The target is a CMP/dCMP-type deaminase domain-containing protein from the Terrabacteria group.

Target sequence: MCGTVGAAIETATGDVFVGVCVDTASSLGFCAEHSAAAAMLTAGQSEIVRMVAVDRHGAVLAPCGRCREFIIQLDEANVDTLVMTDLDSSIALRELLPFR

Starting nanobody, numbered sequentially along the chain: QVQLVESGGGSVQAGGSLRLSCAASGNTDSIFLMGWFRQGPGKEREGVASIIVAAGLPYYTDSVKGRFTISQDNAKNTIYLQMNSLKPEDTAMYFCAGLGAGGGSWDSAKDYNYWGRGTQVTVSS

Computed backbone of the complex, before any changes:
Amino acid sequence: MCGTVGAAIETATGDVFVGVCVDTASSLGFCAEHSAAAAMLTAGQSEIVRMVAVDRHGAVLAPCGRCREFIIQLDEANVDTLVMTDLDSSIALRELLPFR
Amino acid sequence: QVQLVESGGGSVQAGGSLRLSCAASGNTDSIFLMGWFRQGPGKEREGVASIIVAAGLPYYTDSVKGRFTISQDNAKNTIYLQMNSLKPEDTAMYFCAGLGAGGGSWDSAKDYNYWGRGTQVTVSS
């Protein structure tokens, strides 16, 4: 899993944070979205306007439910985060929460 | 075990163009983001452009937007930087870099894991 998925997050100030998936032999890893968000939070920011995650082949991946919930809990505005669904399309994160 | 080799540097008059190449070899499947940094005389190394490998999503520093284009050829594990409308301020040693572990800002040199030796670009007035 790690090294095969990466993510980029653009914040409300226009900064871009990136991260790769962290995976360990005992399944103690976490998603690339968490890595990128951790860098953003360390820089003191929490409002995300756009995000993308990709696999090692460049295919855009929708965030998993854990990542969706994590991103929303960082800032109330993140229900409006634009999540890329392919290289030319995006959808608001609130629309990826059909089980609420 | 990743090796990055730059080429295409040189001298050009202001307003001219150059195309830089960076070929990656070794365990390149581990690279998520590749890009270009530059360091002018007496200055700190600054991010110029980067691209998410395979996906082709680029990021640029403001001073080069509209003039520089980063692109990739995944079959050759190579990225390119097309530099147009060059200015004397673009004079610098240009370094190819790759990020395959961790995270940070796209334009922060300290967050990149792999580095080339650099290629000189000189723009005369």

All structures and effects on binding here are computed predictions, presumably reasonable guesses, and none has been measured.

Does changing the binder's isoleucine 52 to tyrosine and glycine 102 to aspartate weaken its interaction with the target? Yes, it is predicted to be far weaker than in the parent, the best design so far. Ile52 in CDR2 only grazes the target's Ala8, Val52 and Val54, while Gly102 in CDR3 forms a backbone hydrogen bond with the target's Val20. The variant has no reliable pose. A bulky ring or a charge may fit poorly against these nonpolar residues, but this trial cannot separate the two.

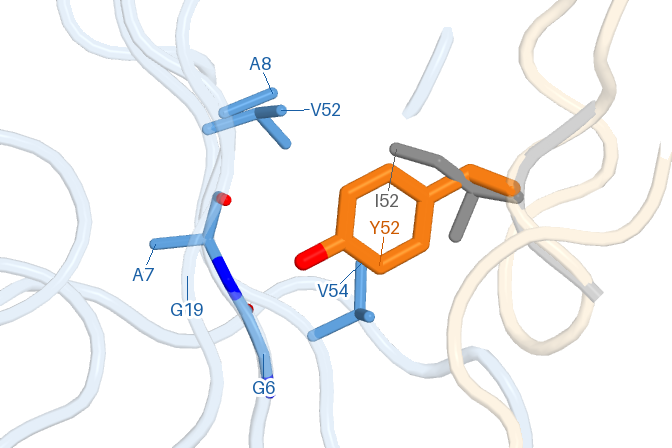
Isoleucine 52 to tyrosine, laid onto the parent's pose near the target's Ala8, Val52 and Val54, with the old side chain gray, the new one orange and target residues blue. Only one of the repeated predictions is pictured each time, with dashes for its possible hydrogen bonds; a bond that most other predictions lack is treated as absent in the text.

Does alanine 54 to lysine make the nanobody a weaker binder? No, it is predicted to be a stronger one. Ala54 in CDR2 hardly reaches the target loop of Arg56, His57 and Gly58. Lysine hydrogen-bonds to the backbone of Arg56 and rests against His57, so its length and polar tip probably let it use a loop that alanine leaves idle. This variant becomes the parent.

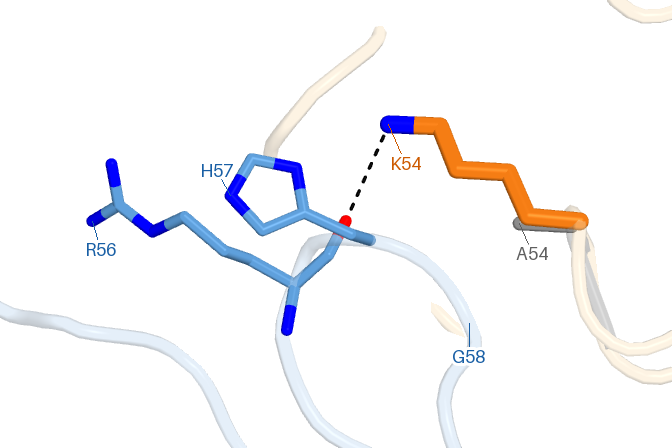
Alanine 54 to lysine, beside the target's Arg56, His57 and Gly58.

How does leucine 57 to proline compare with the parent? It is predicted to underperform by a wide margin. The binder's Leu57 in CDR2 lightly touches the target's Val52, Met84 and Leu87, and with proline no dependable pose emerges. Proline has less reach toward this hydrophobic patch and restricts the backbone, either of which could explain the loss. Leucine stays.

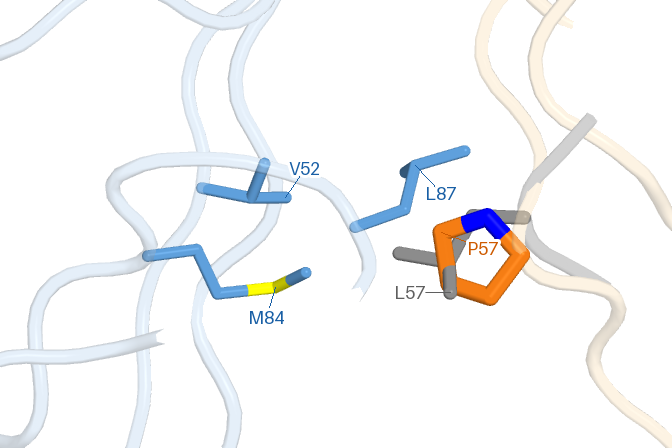
Leucine 57 to proline, laid onto the parent's pose near the target's Val52, Met84 and Leu87.

Might a variant with alanine 55 to glycine and serine 105 to glycine bind more poorly? Yes, much poorer binding is expected. In the parent, Ala55 sits against the target's Gly58, and Ser105 skims the target strand from Val16 to Val18. The variant cannot be placed with confidence. Glycines remove side chains and add flexibility, so CDR2, CDR3 or both may hold their shape less well. Neither substitution is kept.

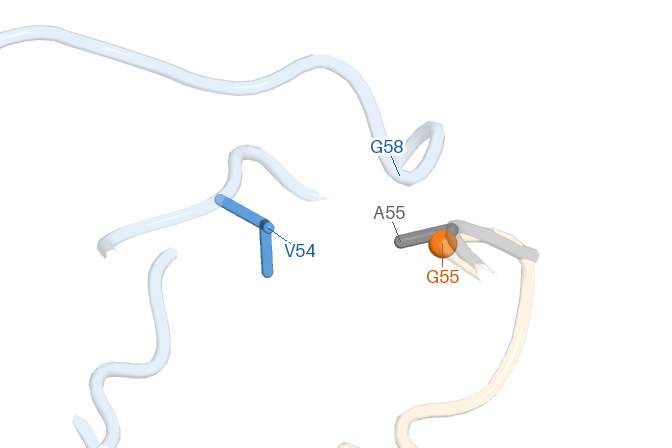
Alanine 55 to glycine, near the target's Val54 and Gly58.

Do valine 53 to isoleucine and serine 105 to phenylalanine weaken the interaction? Yes, the prediction is a large weakening. The binder's Val53 has no consistent contact with the target, and Ser105 only brushes the target's Val16, Phe17 and Val18. Again there is no trustworthy pose. A ring at position 105 may crowd the strand, though an indirect effect of Ile53 on CDR2 is also possible. The parent is unchanged.

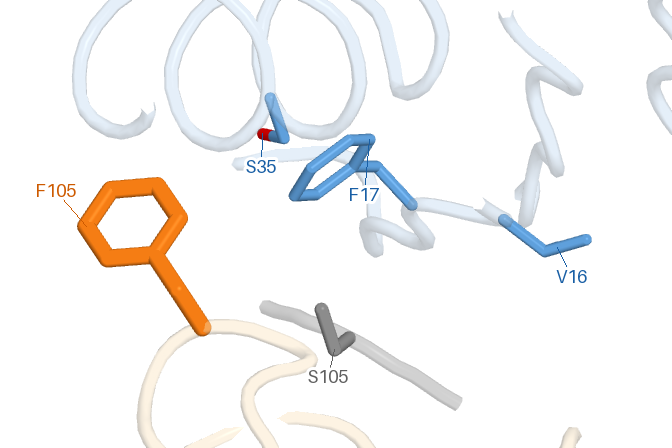
Serine 105 to phenylalanine, laid onto the parent's pose near the target's Val16, Phe17 and Ser35.

Do leucine 99 to valine and glycine 104 to valine make a weaker binder? Yes, a far weaker one is predicted. In CDR3, Val99 gives up leucine's faint contact with the target's Val18 and Val20, while Val104 retains glycine's backbone hydrogen bond to Val18. Elsewhere, the binder's Phe32 leaves the target's Ala7, Ile52 leaves the target's Val54, and Lys54 loses its bond to the target's Arg56. These scattered losses suggest that the branched side chains alter how the nanobody sits. Both are dropped.

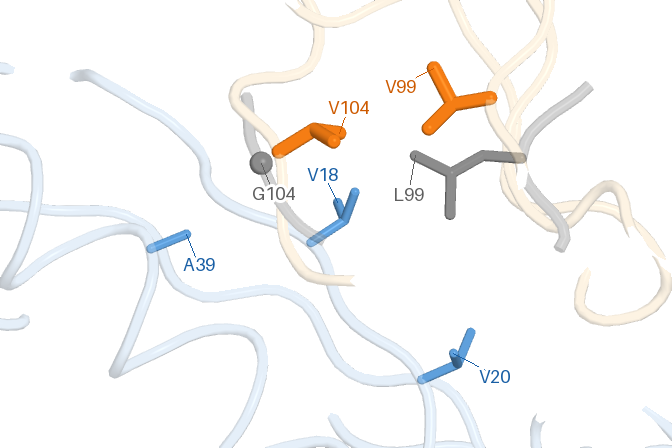
Leucine 99 to valine and glycine 104 to valine, with the target's Val18, Val20 and Ala39.

How does the pairing of leucine 33 to isoleucine and glycine 100 to lysine fare against the parent? It is predicted to fall far short. Ile33 in CDR1 meets the target's Val18 as leucine does, and Lys100 grazes the target's Val20 as glycine does. The binder's Phe32 loses contact with Val18, but the contacts explain little of so large a drop. The parent stands.

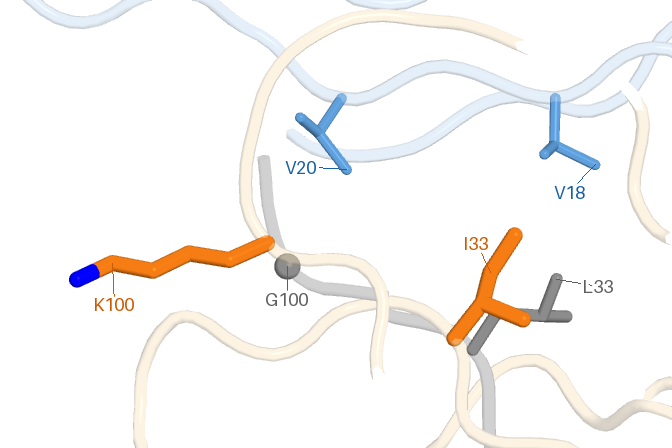
Leucine 33 to isoleucine and glycine 100 to lysine, near the target's Val18 and Val20.

Might phenylalanine 32 to leucine with glycine 103 to histidine give poorer binding? Yes, it is expected to be much poorer. Phe32 in CDR1 covers the target's Gly6, Ala7, Val18, Val20 and Val54, whereas leucine reaches only Gly6 and Val20. The binder's Ile52 also loses the target's Val54. His103 improves on glycine's marginal contacts, hydrogen-bonding to Ser35 and touching Ala39 in a target helix. The lost aromatic coverage may outweigh that gain, although histidine could carry its own cost. Neither goes forward.

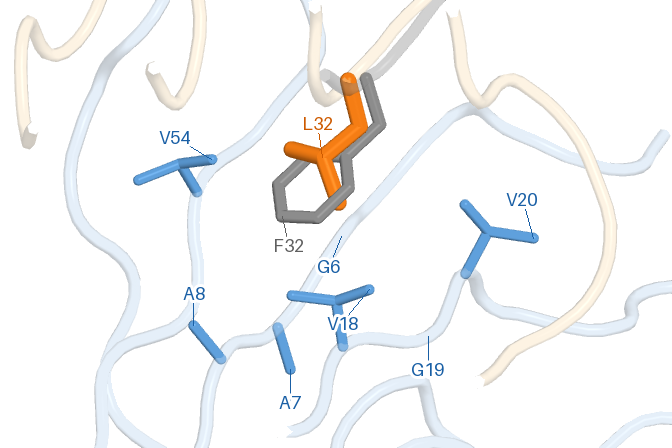
Phenylalanine 32 to leucine, among the target's Gly6, Ala7, Val18, Val20 and Val54.

Do alanine 55 to phenylalanine and tryptophan 106 to isoleucine weaken the interaction? No, it is predicted to tighten. Where Ala55 touches only the target's Gly58, phenylalanine also reaches Val52, Val54, Val60, Met84, Asp86 and Leu87. Ile106 preserves tryptophan's backbone hydrogen bond and packing with the target's Val16 and adds Val18, while the binder's Ile52 loses the target's Val54. Filling a largely hydrophobic pocket is a plausible source of the gain, but this trial does not isolate it. Both substitutions enter the parent.

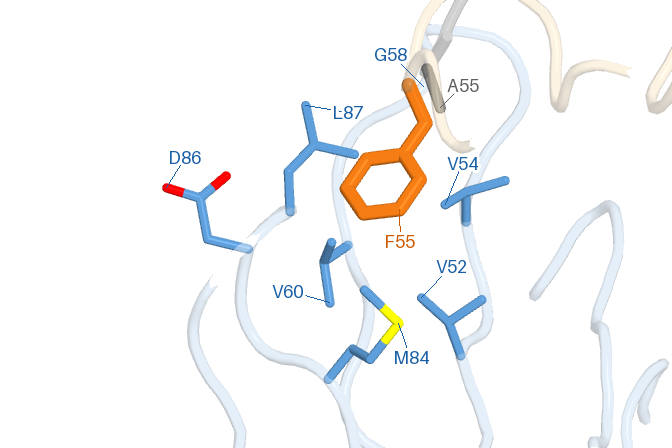
Alanine 55 to phenylalanine, among the target's Val52, Val54, Val60, Met84 and Leu87.

Do leucine 99 to phenylalanine and glycine 103 to serine make a weaker binder? No, the modelled binding is stronger. Leu99 and Gly103 only skim the target strand around Val18. Phe99 lies across the target's Val18, Gly19 and Val20, and Ser103 meets the target's Ser35. The binder's Tyr59 gains a hydrogen bond to the target's Glu10, though Leu33 and Ile106 lose contact with Val18. A flat ring probably suits the opening over Gly19, which has no side chain, but either substitution could contribute. Both are carried forward.

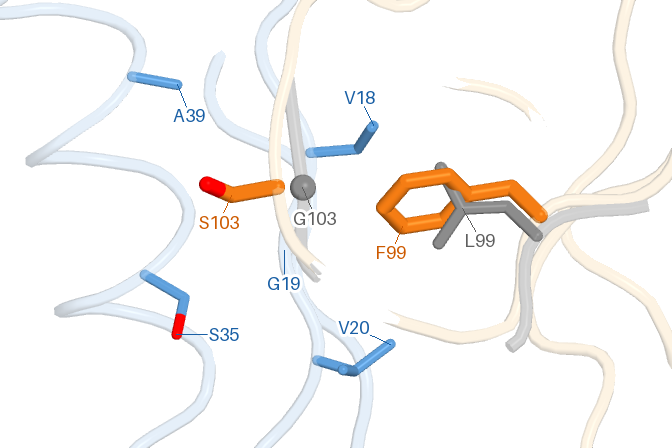
Leucine 99 to phenylalanine and glycine 103 to serine, with the target's Val18, Gly19, Val20 and Ser35.

How does phenylalanine 55 to asparagine measure up to the parent? It is predicted to underperform. Asn55 hydrogen-bonds to the backbone of the target's Gly58 and still touches Gly58 and Leu87, but abandons the rest of the pocket. The binder's Leu57 and Ile106 pick up the target's Val52 and Val18, respectively, while Phe32 loses Val18 and Tyr59 loses Glu10. This single substitution suggests that filling the pocket is worth more than a polar bond at its rim. Phenylalanine stays.

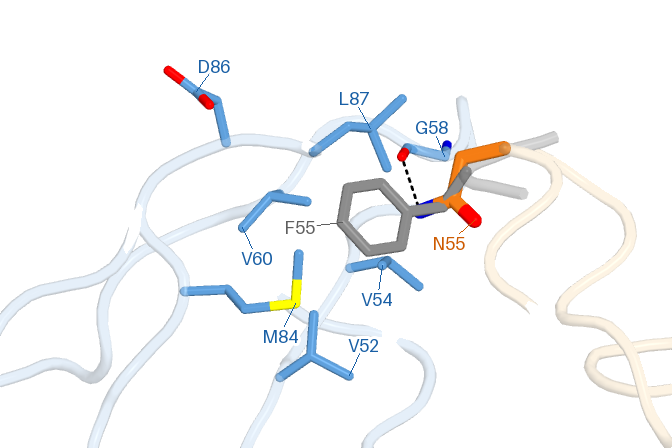
Phenylalanine 55 to asparagine, near the target's Val52, Val54, Gly58, Met84 and Leu87.

Might the leucine 57 to glutamate variant bind more poorly? Yes, far poorer binding is expected. Leu57 now rests on the target's Met84 and Leu87, and glutamate leaves no credible pose. A carboxylate is probably costly to bury against these greasy side chains, even with the target's Arg50 nearby. As with proline, the result favors keeping leucine.

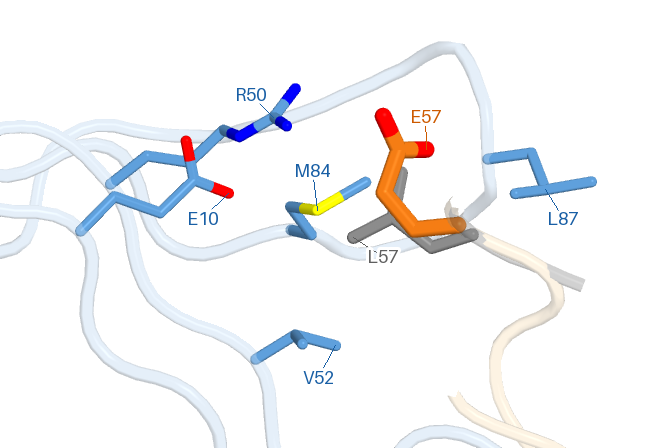
Leucine 57 to glutamate, laid onto the parent's pose near the target's Arg50, Met84 and Leu87.

Do glycine 104 to glutamine and isoleucine 106 to lysine weaken the interaction? Yes, a severe weakening is predicted. The parent's Gly104 and Ile106 form backbone hydrogen bonds with the target's Val18 and Val16, respectively, and Ile106 also leans on Val16. The variant finds no convincing pose. Long polar side chains may be hard to accommodate where CDR3 runs so close to these valines. Both are discarded.

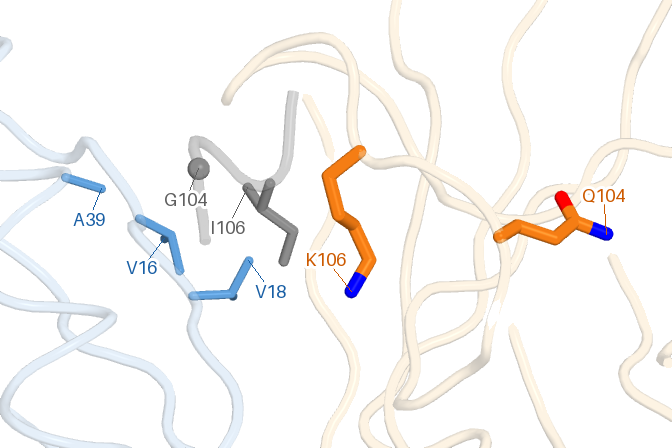
Glycine 104 to glutamine and isoleucine 106 to lysine, laid onto the parent's pose near the target's Val16, Val18 and Ala39.

Does tyrosine 59 to leucine make a weaker binder? Yes, a much weaker one is predicted. Tyr59 in CDR2 hydrogen-bonds to the target's Glu10 and lies against Glu10 and Val16. With leucine the nanobody moves: Leu59 meets the target's Val54 and Leu87 instead, and the binder's Lys54 loses its bond to the target's Arg56. Tyrosine's ring and hydroxyl seem to help fix the binder's position, so it is retained.

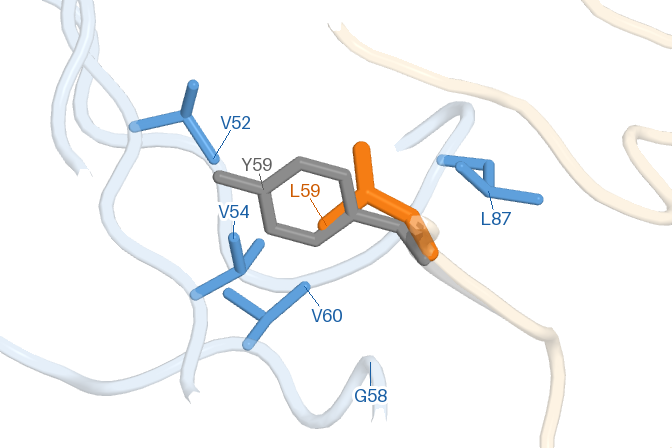
Tyrosine 59 to leucine, with the parent laid onto the variant's pose near the target's Val52, Val54 and Leu87.

How does a variant with phenylalanine 99 to tyrosine and glycine 100 to arginine compare with the parent? It is predicted to trail far behind. Phe99's packing across the target's Val18, Gly19 and Val20 disappears, as does Gly100's light touch on Val20, and neither replacement holds a contact. The binder's Phe32 gains Val20, but Tyr59 loses its bond to the target's Glu10. The added hydroxyl or the bulky charge may draw this part of CDR3 off the nonpolar strand. The parent remains.

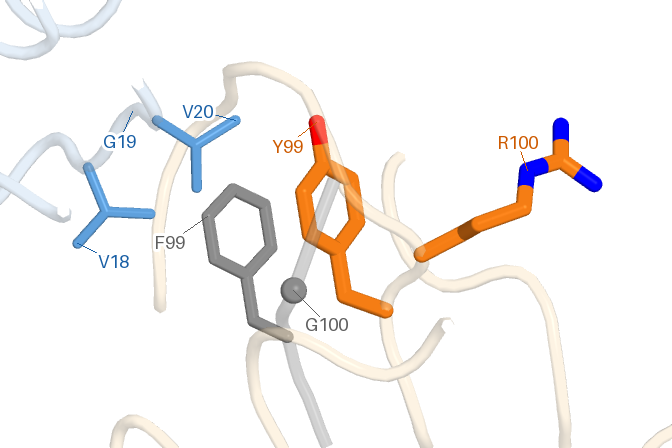
Phenylalanine 99 to tyrosine and glycine 100 to arginine, near the target's Val18, Gly19 and Val20.

Might serine 105 to leucine lead to poorer binding? Yes, the expected loss is large. Ser105 now nestles against the target's Phe17, whereas leucine makes no lasting contact and the binder is repositioned. Its Lys54 and Tyr59 lose their hydrogen bonds to the target's Arg56 and Glu10, and Phe55 leaves the target's Gly58. Together with the glycine and phenylalanine variants, this suggests that a small polar side chain suits the position. Serine stays.

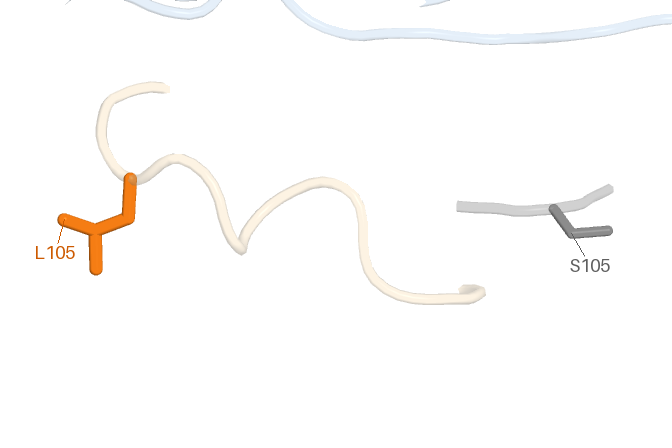
Serine 105 to leucine, with the parent laid onto the variant's pose and no target residue close enough to draw.

Do phenylalanine 32 to leucine and glycine 100 to alanine weaken the interaction? Yes, the computed interaction is far weaker. The parent's Phe32 covers the target's Gly6, Ala7, Val18 and Val54, and Gly100 just brushes Val20. No reliable pose remains. Losing the ring is a plausible cause, yet every variant that replaces Gly100 also fares badly, so the blame cannot be assigned. Neither is adopted.

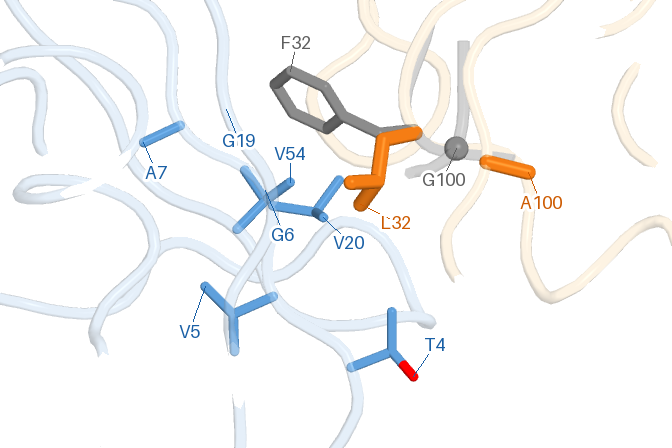
Phenylalanine 32 to leucine and glycine 100 to alanine, laid onto the parent's pose near the target's Gly6, Ala7, Val20 and Val54.

Do phenylalanine 32 to isoleucine and leucine 57 to phenylalanine make a weaker binder? Yes, far weaker by prediction. Of the target residues under Phe32, isoleucine keeps only Gly6. Phe57 preserves leucine's contacts with the target's Met84 and Leu87 and adds Arg50, but the binder's Tyr59 loses both its bond and its packing with the target's Glu10. Reduced coverage at position 32 could be responsible, as could the larger ring at 57 disturbing Tyr59. The parent is kept.

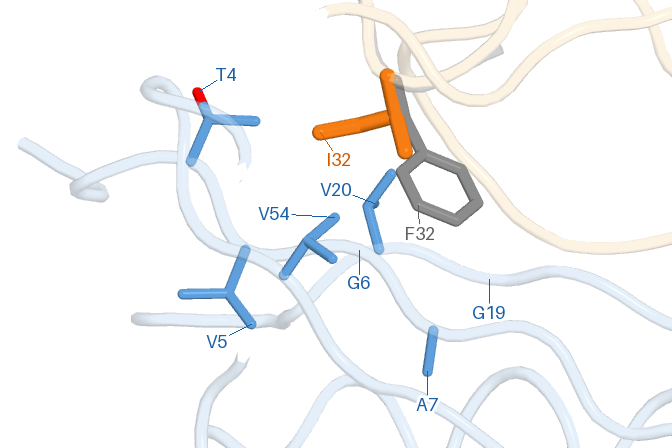
Phenylalanine 32 to isoleucine, near the target's Gly6, Ala7, Val20 and Val54.

The best design overall carries alanine 54 to lysine, alanine 55 to phenylalanine, leucine 99 to phenylalanine, glycine 103 to serine and tryptophan 106 to isoleucine. It is predicted to bind far better than the starting nanobody, with a confidently modelled interface.

Final sequence: QVQLVESGGGSVQAGGSLRLSCAASGNTDSIFLMGWFRQGPGKEREGVASIIVKFGLPYYTDSVKGRFTISQDNAKNTIYLQMNSLKPEDTAMYFCAGFGAGSGSIDSAKDYNYWGRGTQVTVSS

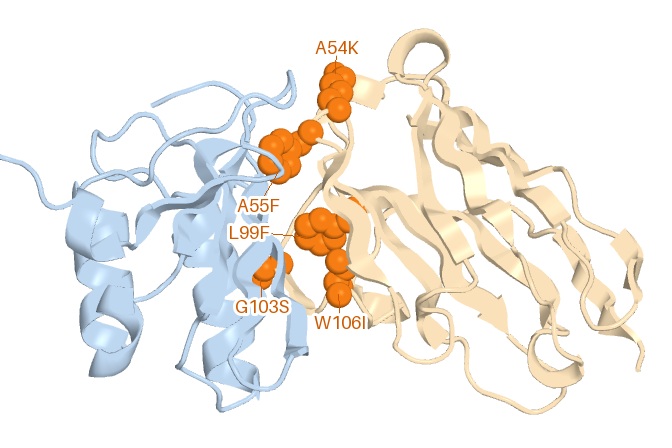
The whole final complex, with the target pale blue, the binder pale orange and side chains that differ from the start as orange spheres.

The predictions favor a binder that covers the target's nonpolar strands with aromatic rings: Phe32 over Gly6 and Ala7, Phe55 in the pocket lined by Val52, Val54, Val60, Met84 and Leu87, and Phe99 across Val18 to Val20. They favor hydrophobic support from the binder's Leu57, a tyrosine at 59 to reach the target's Glu10, and a long hydrogen-bond donor at 54 to reach the backbone of the target's Arg56.

In CDR3, they favor backbone pairing of Gly102, Gly104 and Ile106 with the target's Val20, Val18 and Val16, with small serines at 103 and 105. They disfavor proline or a negative charge at 57, asparagine at 55, and leucine at 59 or 105. Shrinking Phe32, replacing the glycines at 100, 102 or 104, and putting a charge at 106 also look unfavorable, though that evidence comes only from paired substitutions.